A binder for this site on the biofilm development protein YmgB/AriR, from Rhizobium, had to cover a hydrophobic patch between helices while accommodating the charged side chains and polar loops around it.

Target sequence: MARDDFAANDAPLQNEDIVICKRVFDHICAAEHVRGDDACDELATLIIRLYQRGVTNEHSLEQLLARIAKKQR

Starting 73-residue minibinder: HQQQQQSSAATTILRLLVRFQNAIREFEKGKKSREEVRKQYEAAKKAIEQSGGPNSEELLAELDDAYEKFKKQ

A model of the two together, with the target as the first chain:
Amino acid sequence: MARDDFAANDAPLQNEDIVICKRVFDHICAAEHVRGDDACDELATLIIRLYQRGVTNEHSLEQLLARIAKKQR
Amino acid sequence: HQQQQQSSAATTILRLLVRFQNAIREFEKGKKSREEVRKQYEAAKKAIEQSGGPNSEELLAELDDAYEKFKKQ
Repeated sequence: MARDDFAANDAPLQNEDIVICKRVFDHICAAEHVRGDDACDELATLIIRLYQRGVTNEHSLEQLLARIAKKQR
Repeated sequence: HQQQQQSSAATTILRLLVRFQNAIREFEKGKKSREEVRKQYEAAKKAIEQSGGPNSEELLAELDDAYEKFKKQ
């Protein structure tokens, strides 16, 4: 069934979106000493998922990810 | 036609960018060759070029700058 005919929550990410996600990744990676391919892949995936769910402000992403990282410490 | 491929493209680009970064670190540790770093650079570059659009130039410029700095070291 076509359920999202009027508004696509799954709009494709543009390269501008990726630049924002990369900047957020770099900040979190440095602050939380994220290392290794698996941890980096997981962080990158999480950032993209949050971005796609509507958390598109760089500061908001960093705050949310910092809270998640604190739980993992 | 699935949104899965669009999300995959953005995720792929971000992952390739972070893996390129990590490849440079592994090179500095003696765990990767210059060719392996070049391979990661080429993979990231190709993925950005395949995404298309005007913002590809910004991502490519940042990637090329990082690779040029790596080559000087």

All structures and outcomes here were computed from models of the interface, not measured. At the start, the binder's first helix lay across the patch, with L14 against target C21, K22, A44 and I48. Each trial mutated the baseline, meaning the best design so far.

## Trial 1

It seemed that V18Y/L59F, placed in the baseline, was unfavorable to predicted binding. Binder V18 had rested on target F25, and binder L59, in helix 3, on target N15 and I18. The variant could not be placed reliably, perhaps because one or both rings crowded the interface. The baseline stood.

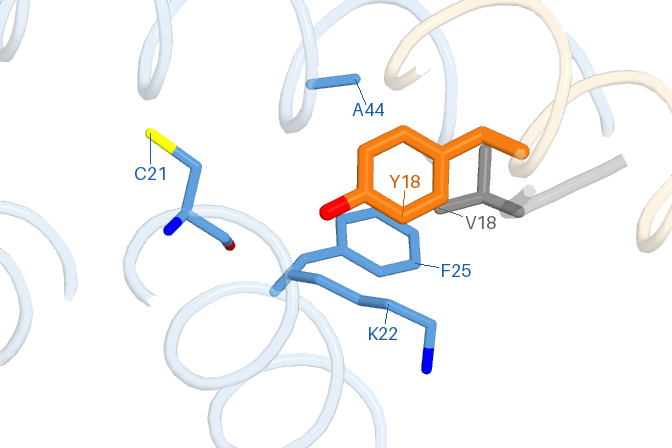
V18Y beside target C21, K22, F25 and A44, with the old side chain gray, the new one orange and target residues blue. Only one of the repeated predictions is pictured each time, with dashes for its possible hydrogen bonds; the description keeps to bonds found in a majority of the models.

## Trial 2

What S7Q/V18I produced was essentially unaltered predicted binding. Binder Q7 lost the serine's hydrogen bond to target Q52, while binder I18 kept target F25 and also reached C40. These changes may have cancelled or mattered little. Neither was kept.

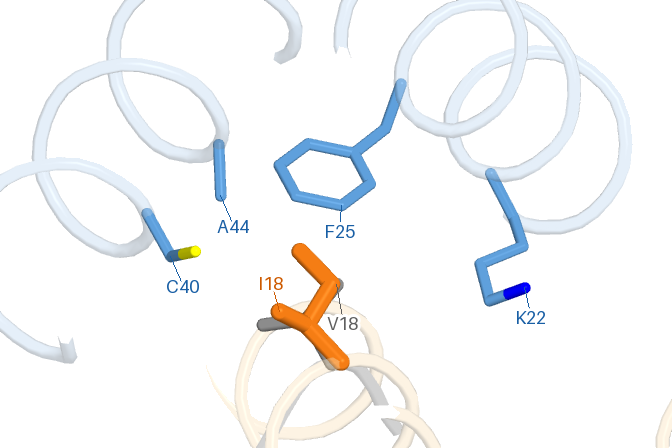
V18I with target K22, F25, C40 and A44.

## Trial 3

Introduced into this binder, R19Q/N55Q/E62M was a predicted setback. Binder R19 had formed a salt bridge with target D41, while binder N55 and E62 had met target N15 and grazed V19, respectively. Losing the charge pair was a plausible cost, but no dependable model emerged to show it. The set was dropped.

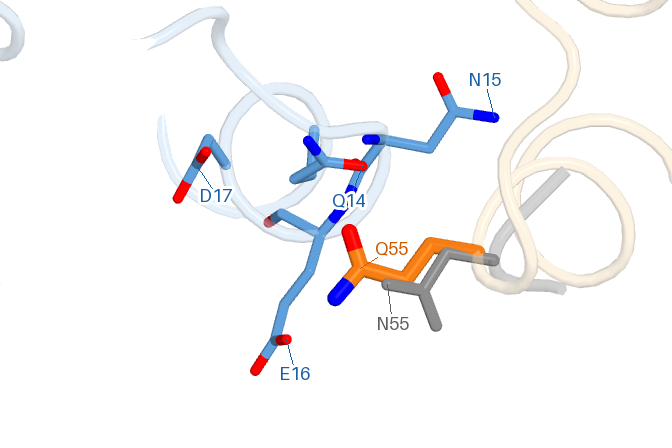
N55Q, overlaid on the earlier pose, with target Q14, N15, E16 and D17.

## Trial 4

R19M/R25G/S56A seemed unfavorable to computed binding and was discarded. Binder R25 had only brushed target C29 and V34, and binder S56 had no lasting partner. The variant's placement was uncertain, but a second setback without binder R19 suggested that its positive charge suited target D41.

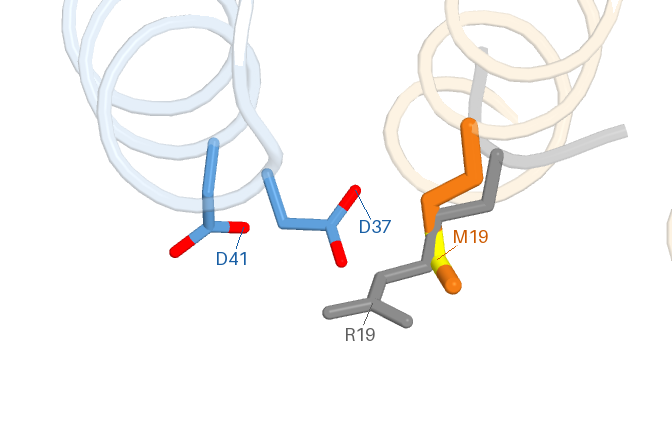
R19M with target D37 and D41.

## Trial 5

What V18L/Q21Y produced was weaker predicted binding. Binder Q21 had hydrogen-bonded to target K22 and D26. Tyrosine may have disrupted that geometry, or leucine, branching farther out than valine, may have fitted target F25 poorly. No trustworthy complex settled the question, and the baseline stayed.

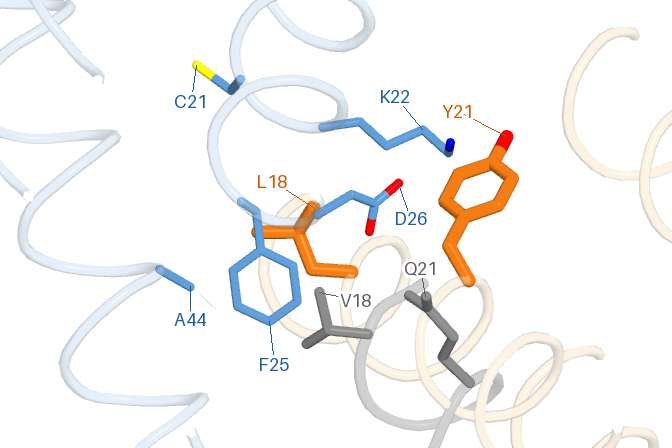
V18L/Q21Y with target C21, K22, F25, D26 and A44.

## Trial 6

Introduced alone, R15F was an improvement for predicted binding. The arginine had skimmed target D41, A44 and T45; phenylalanine packed against these and I48, probably a better match for that partly nonpolar helix face. Binder T11 gained target I48 and binder V18 gained target A44, although binder Q21 lost its bond to target K22. R15F was carried forward.

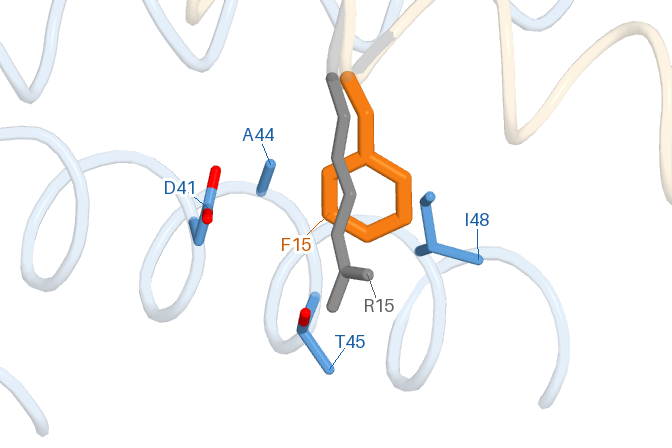
R15F with target D41, A44, T45 and I48.

## Trial 7

It seemed that F15N/V18E/E58D was strongly unfavorable to predicted binding. The set removed the new ring, put a charge against target F25 and A44, and shortened binder E58, the salt-bridge partner of target R23. No reliable structure resulted; burying polar groups was a likely penalty. None was retained.

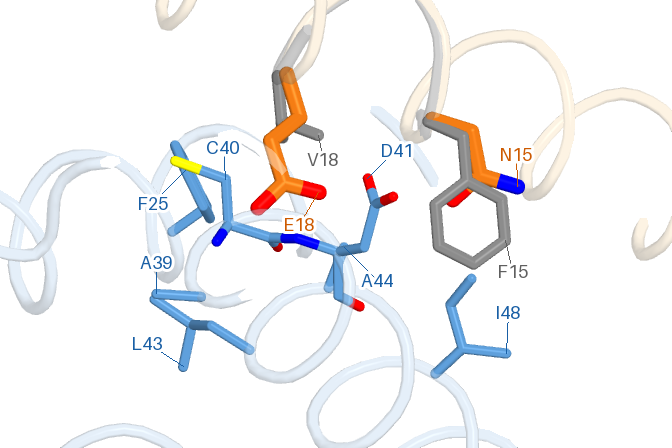
V18E/F15N, overlaid on the earlier pose, with target F25, C40, D41, A44 and I48.

## Trial 8

What Q21R/R25E produced was tighter predicted binding. Binder Q21 had been only loosely engaged, whereas arginine lay along target F25 and C29 and salt-bridged D26, apparently using both its aliphatic stem and its charged tip. Binder position 25 exchanged a hydrogen bond to the target V34 backbone for a faint contact with R35. Both mutations entered the baseline.

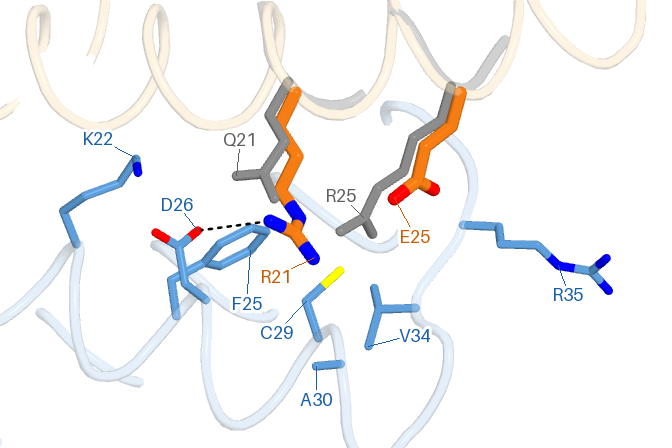
Q21R/R25E with target F25, D26, C29, V34 and R35.

## Trial 9

Introduced together, S7T/N55G improved modelled binding and was kept. Binder T7 had no stable partner, and binder G55 only grazed target N15 and E16, where asparagine had packed. Binder P54 gained target E16. These contacts did not explain the gain, though glycine may have relaxed the binder's loop.

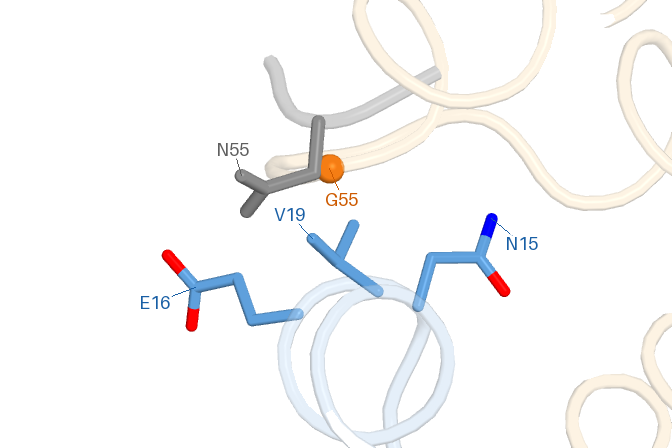
N55G with target N15, E16 and V19.

## Trial 10

It seemed that T11I/L14F/E26K, placed in the baseline, was favorable to predicted binding. Binder F14 kept the leucine's partners and added target F25 and I47, while binder I11 offered target L13 and I48 a more hydrophobic surface. Binder K26 replaced a like-charge approach to target D37 with a salt bridge. Although binder F15 lost some packing, all three were adopted, their separate contributions unknown.

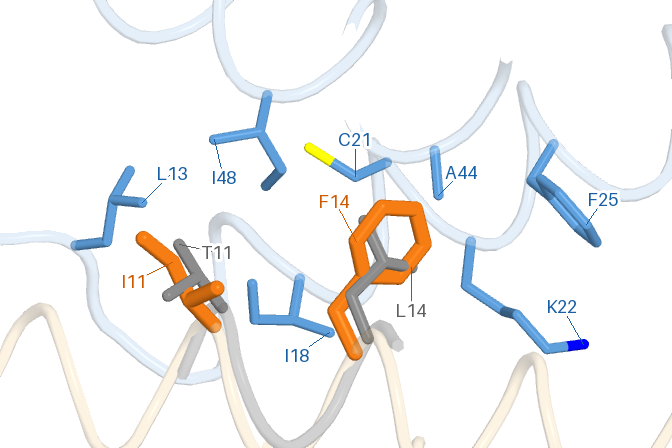
L14F/T11I with target L13, I18, C21, K22, F25, A44 and I48.

## Trial 11

What Q3E produced was about the same computed binding. Binder Q3 had touched target P12, while glutamate found no steady partner. Hydrogen bonds from binder Q6 and T7 to the same target loop also vanished, suggesting that this edge contributed little. Q3 stayed in the baseline.

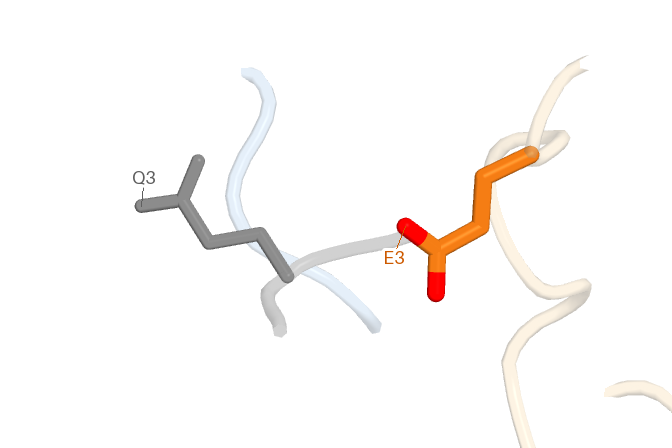
Q3E, with the old binder overlaid on the new pose and no target residue near enough to draw.

## Trial 12

Introduced into this binder, A10K/V18R was a large predicted setback. Binder A10 had sat against target L13 and I18, and binder V18 against target F25. Long, charged side chains probably suited these nonpolar spots poorly, though the complex could not be modelled with confidence. The pair was dropped.

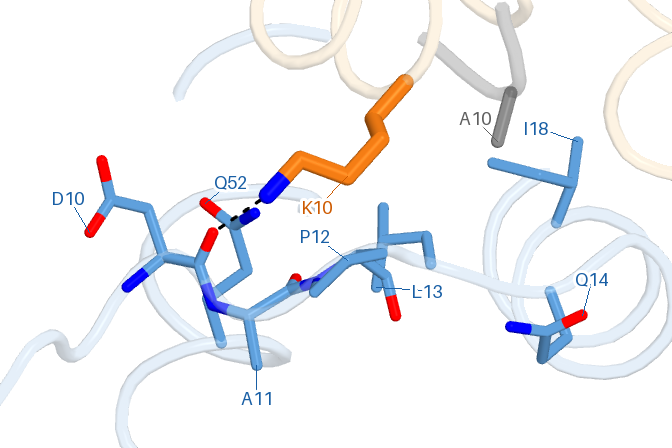
A10K with target P12, L13, Q14, I18 and Q52.

## Trial 13

H1S/G53S appeared favorable to predicted binding. Binder position 1 remained unengaged, but at 53, where glycine had no partner, serine met target Q14 and hydrogen-bonded to the N15 side chain and backbone. Binder P54 gained a backbone bond to target N15, and binder E62 a salt bridge to target R23, while binder Q6 and G52 lost hydrogen bonds. The loop network was a plausible cause, although not isolated. Both mutations were kept.

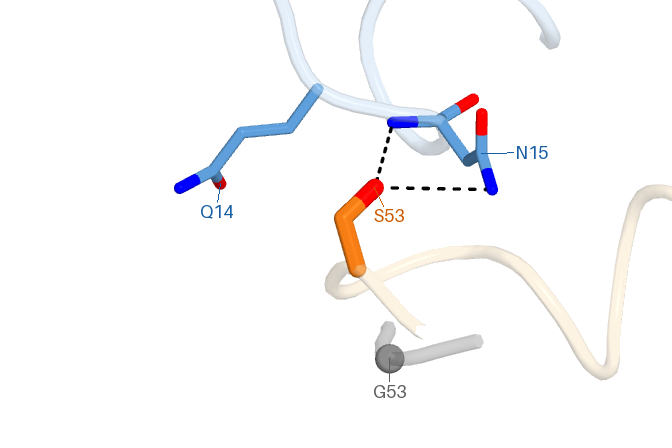
G53S with target Q14 and N15.

## Trial 14

What R21W/G52S/S56Y produced was much weaker predicted binding. Tryptophan could not replace the salt bridge from binder R21 to target D26, and the other mutations added bulk near target N15, which binder S56 had hydrogen-bonded. Without a credible pose, the cause remained open. The baseline held.

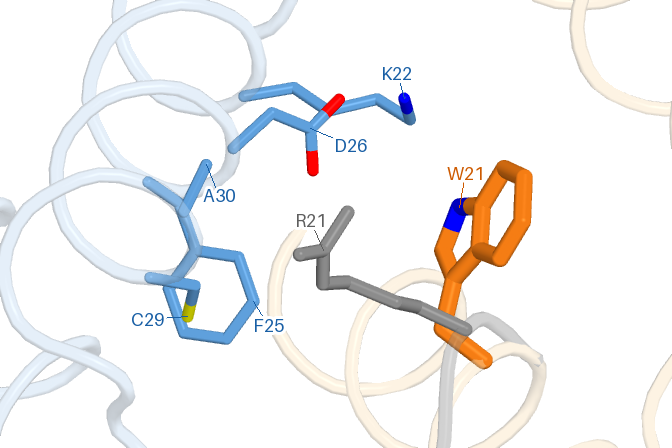
R21W with target K22, F25, D26, C29 and A30.

## Trial 15

Introduced together, E25M/S51A/L59I was a large setback for computed binding and was discarded. Binder I59 kept the leucine's partners, but the binder lost its E25 salt bridge to target R35 and its S51 hydrogen bond to target N15. Binder S53 and P54 also released target Q14, so the lost polar anchors may have mattered.

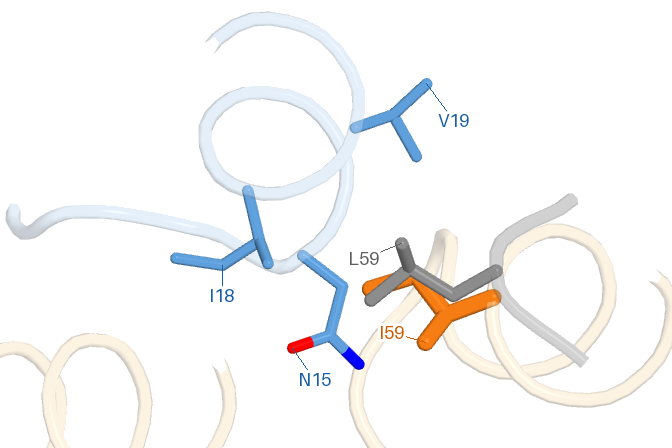
L59I with target N15, I18 and V19.

## Trial 16

It seemed that A10F/V18M was strongly unfavorable to predicted binding. Binder F10 added target D17, C21 and I48, and binder M18 still met target F25, but binder T7 and I11 lost target L13. The ring may have wedged that loop away, or methionine fitted less well; extra contacts alone did not suffice. Neither was kept.

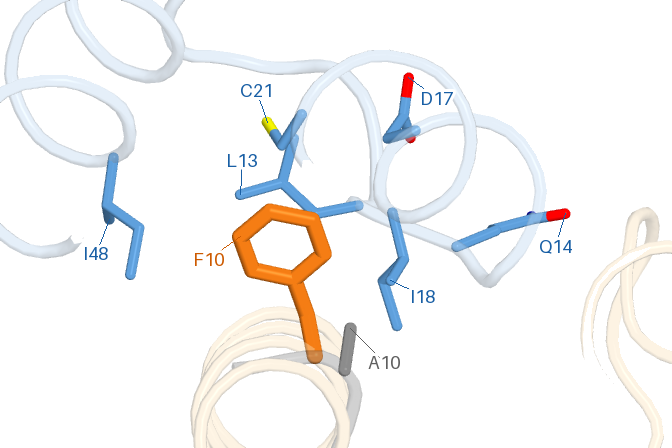
A10F with target L13, Q14, D17, I18, C21 and I48.

## Trial 17

What F15W/E25N produced was weaker modelled binding. Binder W15 added target T45, but binder I11 lost target I48 and binder T7 lost target L13. Binder N25 traded the salt bridge with target R35 for a hydrogen bond to its backbone. Either excess bulk or lost charge could have been responsible, and the pair was dropped.

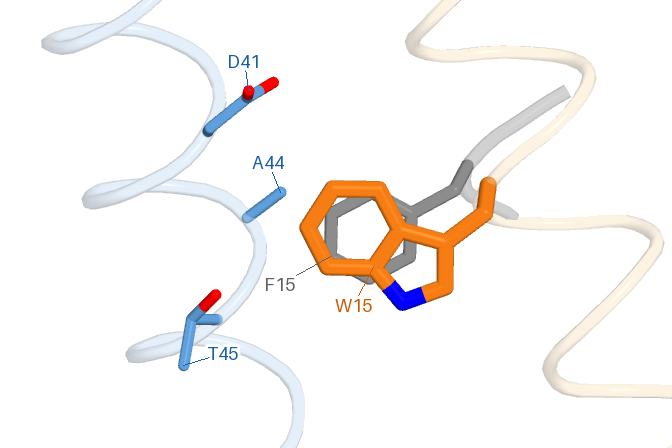
F15W with target D41, A44 and T45.

## The resulting design

The best design was the baseline set in trial 13, carrying H1S/S7T/T11I/L14F/R15F/Q21R/R25E/E26K/G53S/N55G. It was predicted to bind far better than the start, with a confidently modelled interface.

Final sequence: SQQQQQTSAAITIFFLLVRFRNAIEKFEKGKKSREEVRKQYEAAKKAIEQSGSPGSEELLAELDDAYEKFKKQ

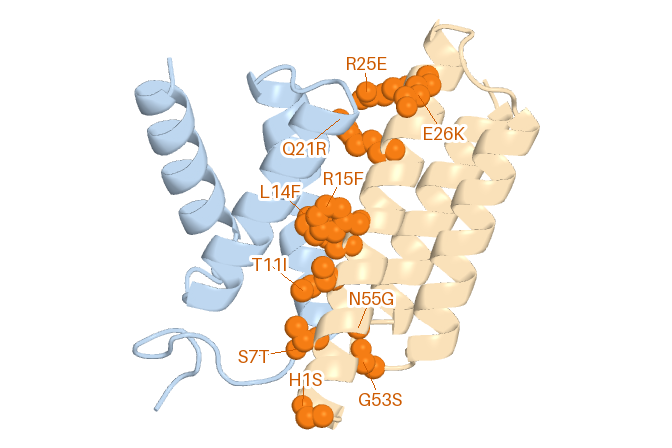
The final complex, with the target pale blue, the binder pale orange and side chains that differ from the start as orange spheres.

## What the target favored

The predictions favored a hydrophobic face on binder helix 1: F14 in the central patch, F15 against target A44, and I11 against target L13 and I48. Only R15F was a gain tested alone, so the other preferences were inferred from grouped mutations.

Around this core, they favored complementary charges, with binder R19, R21 and K26 facing target D41, D26 and D37, binder E25 facing target R35, and binder E58 and E62 facing target R23. Near target N15, they favored small hydrogen-bonding residues at binder positions 51, 53 and 56, alongside glycine at 55 and leucine at 59.

Binder position 10 fared best as alanine, and 18 as a beta-branched valine or isoleucine. The predictions argued against charges or rings at either position, against neutralizing the binder's salt bridges, and against crowding its loop beside target N15.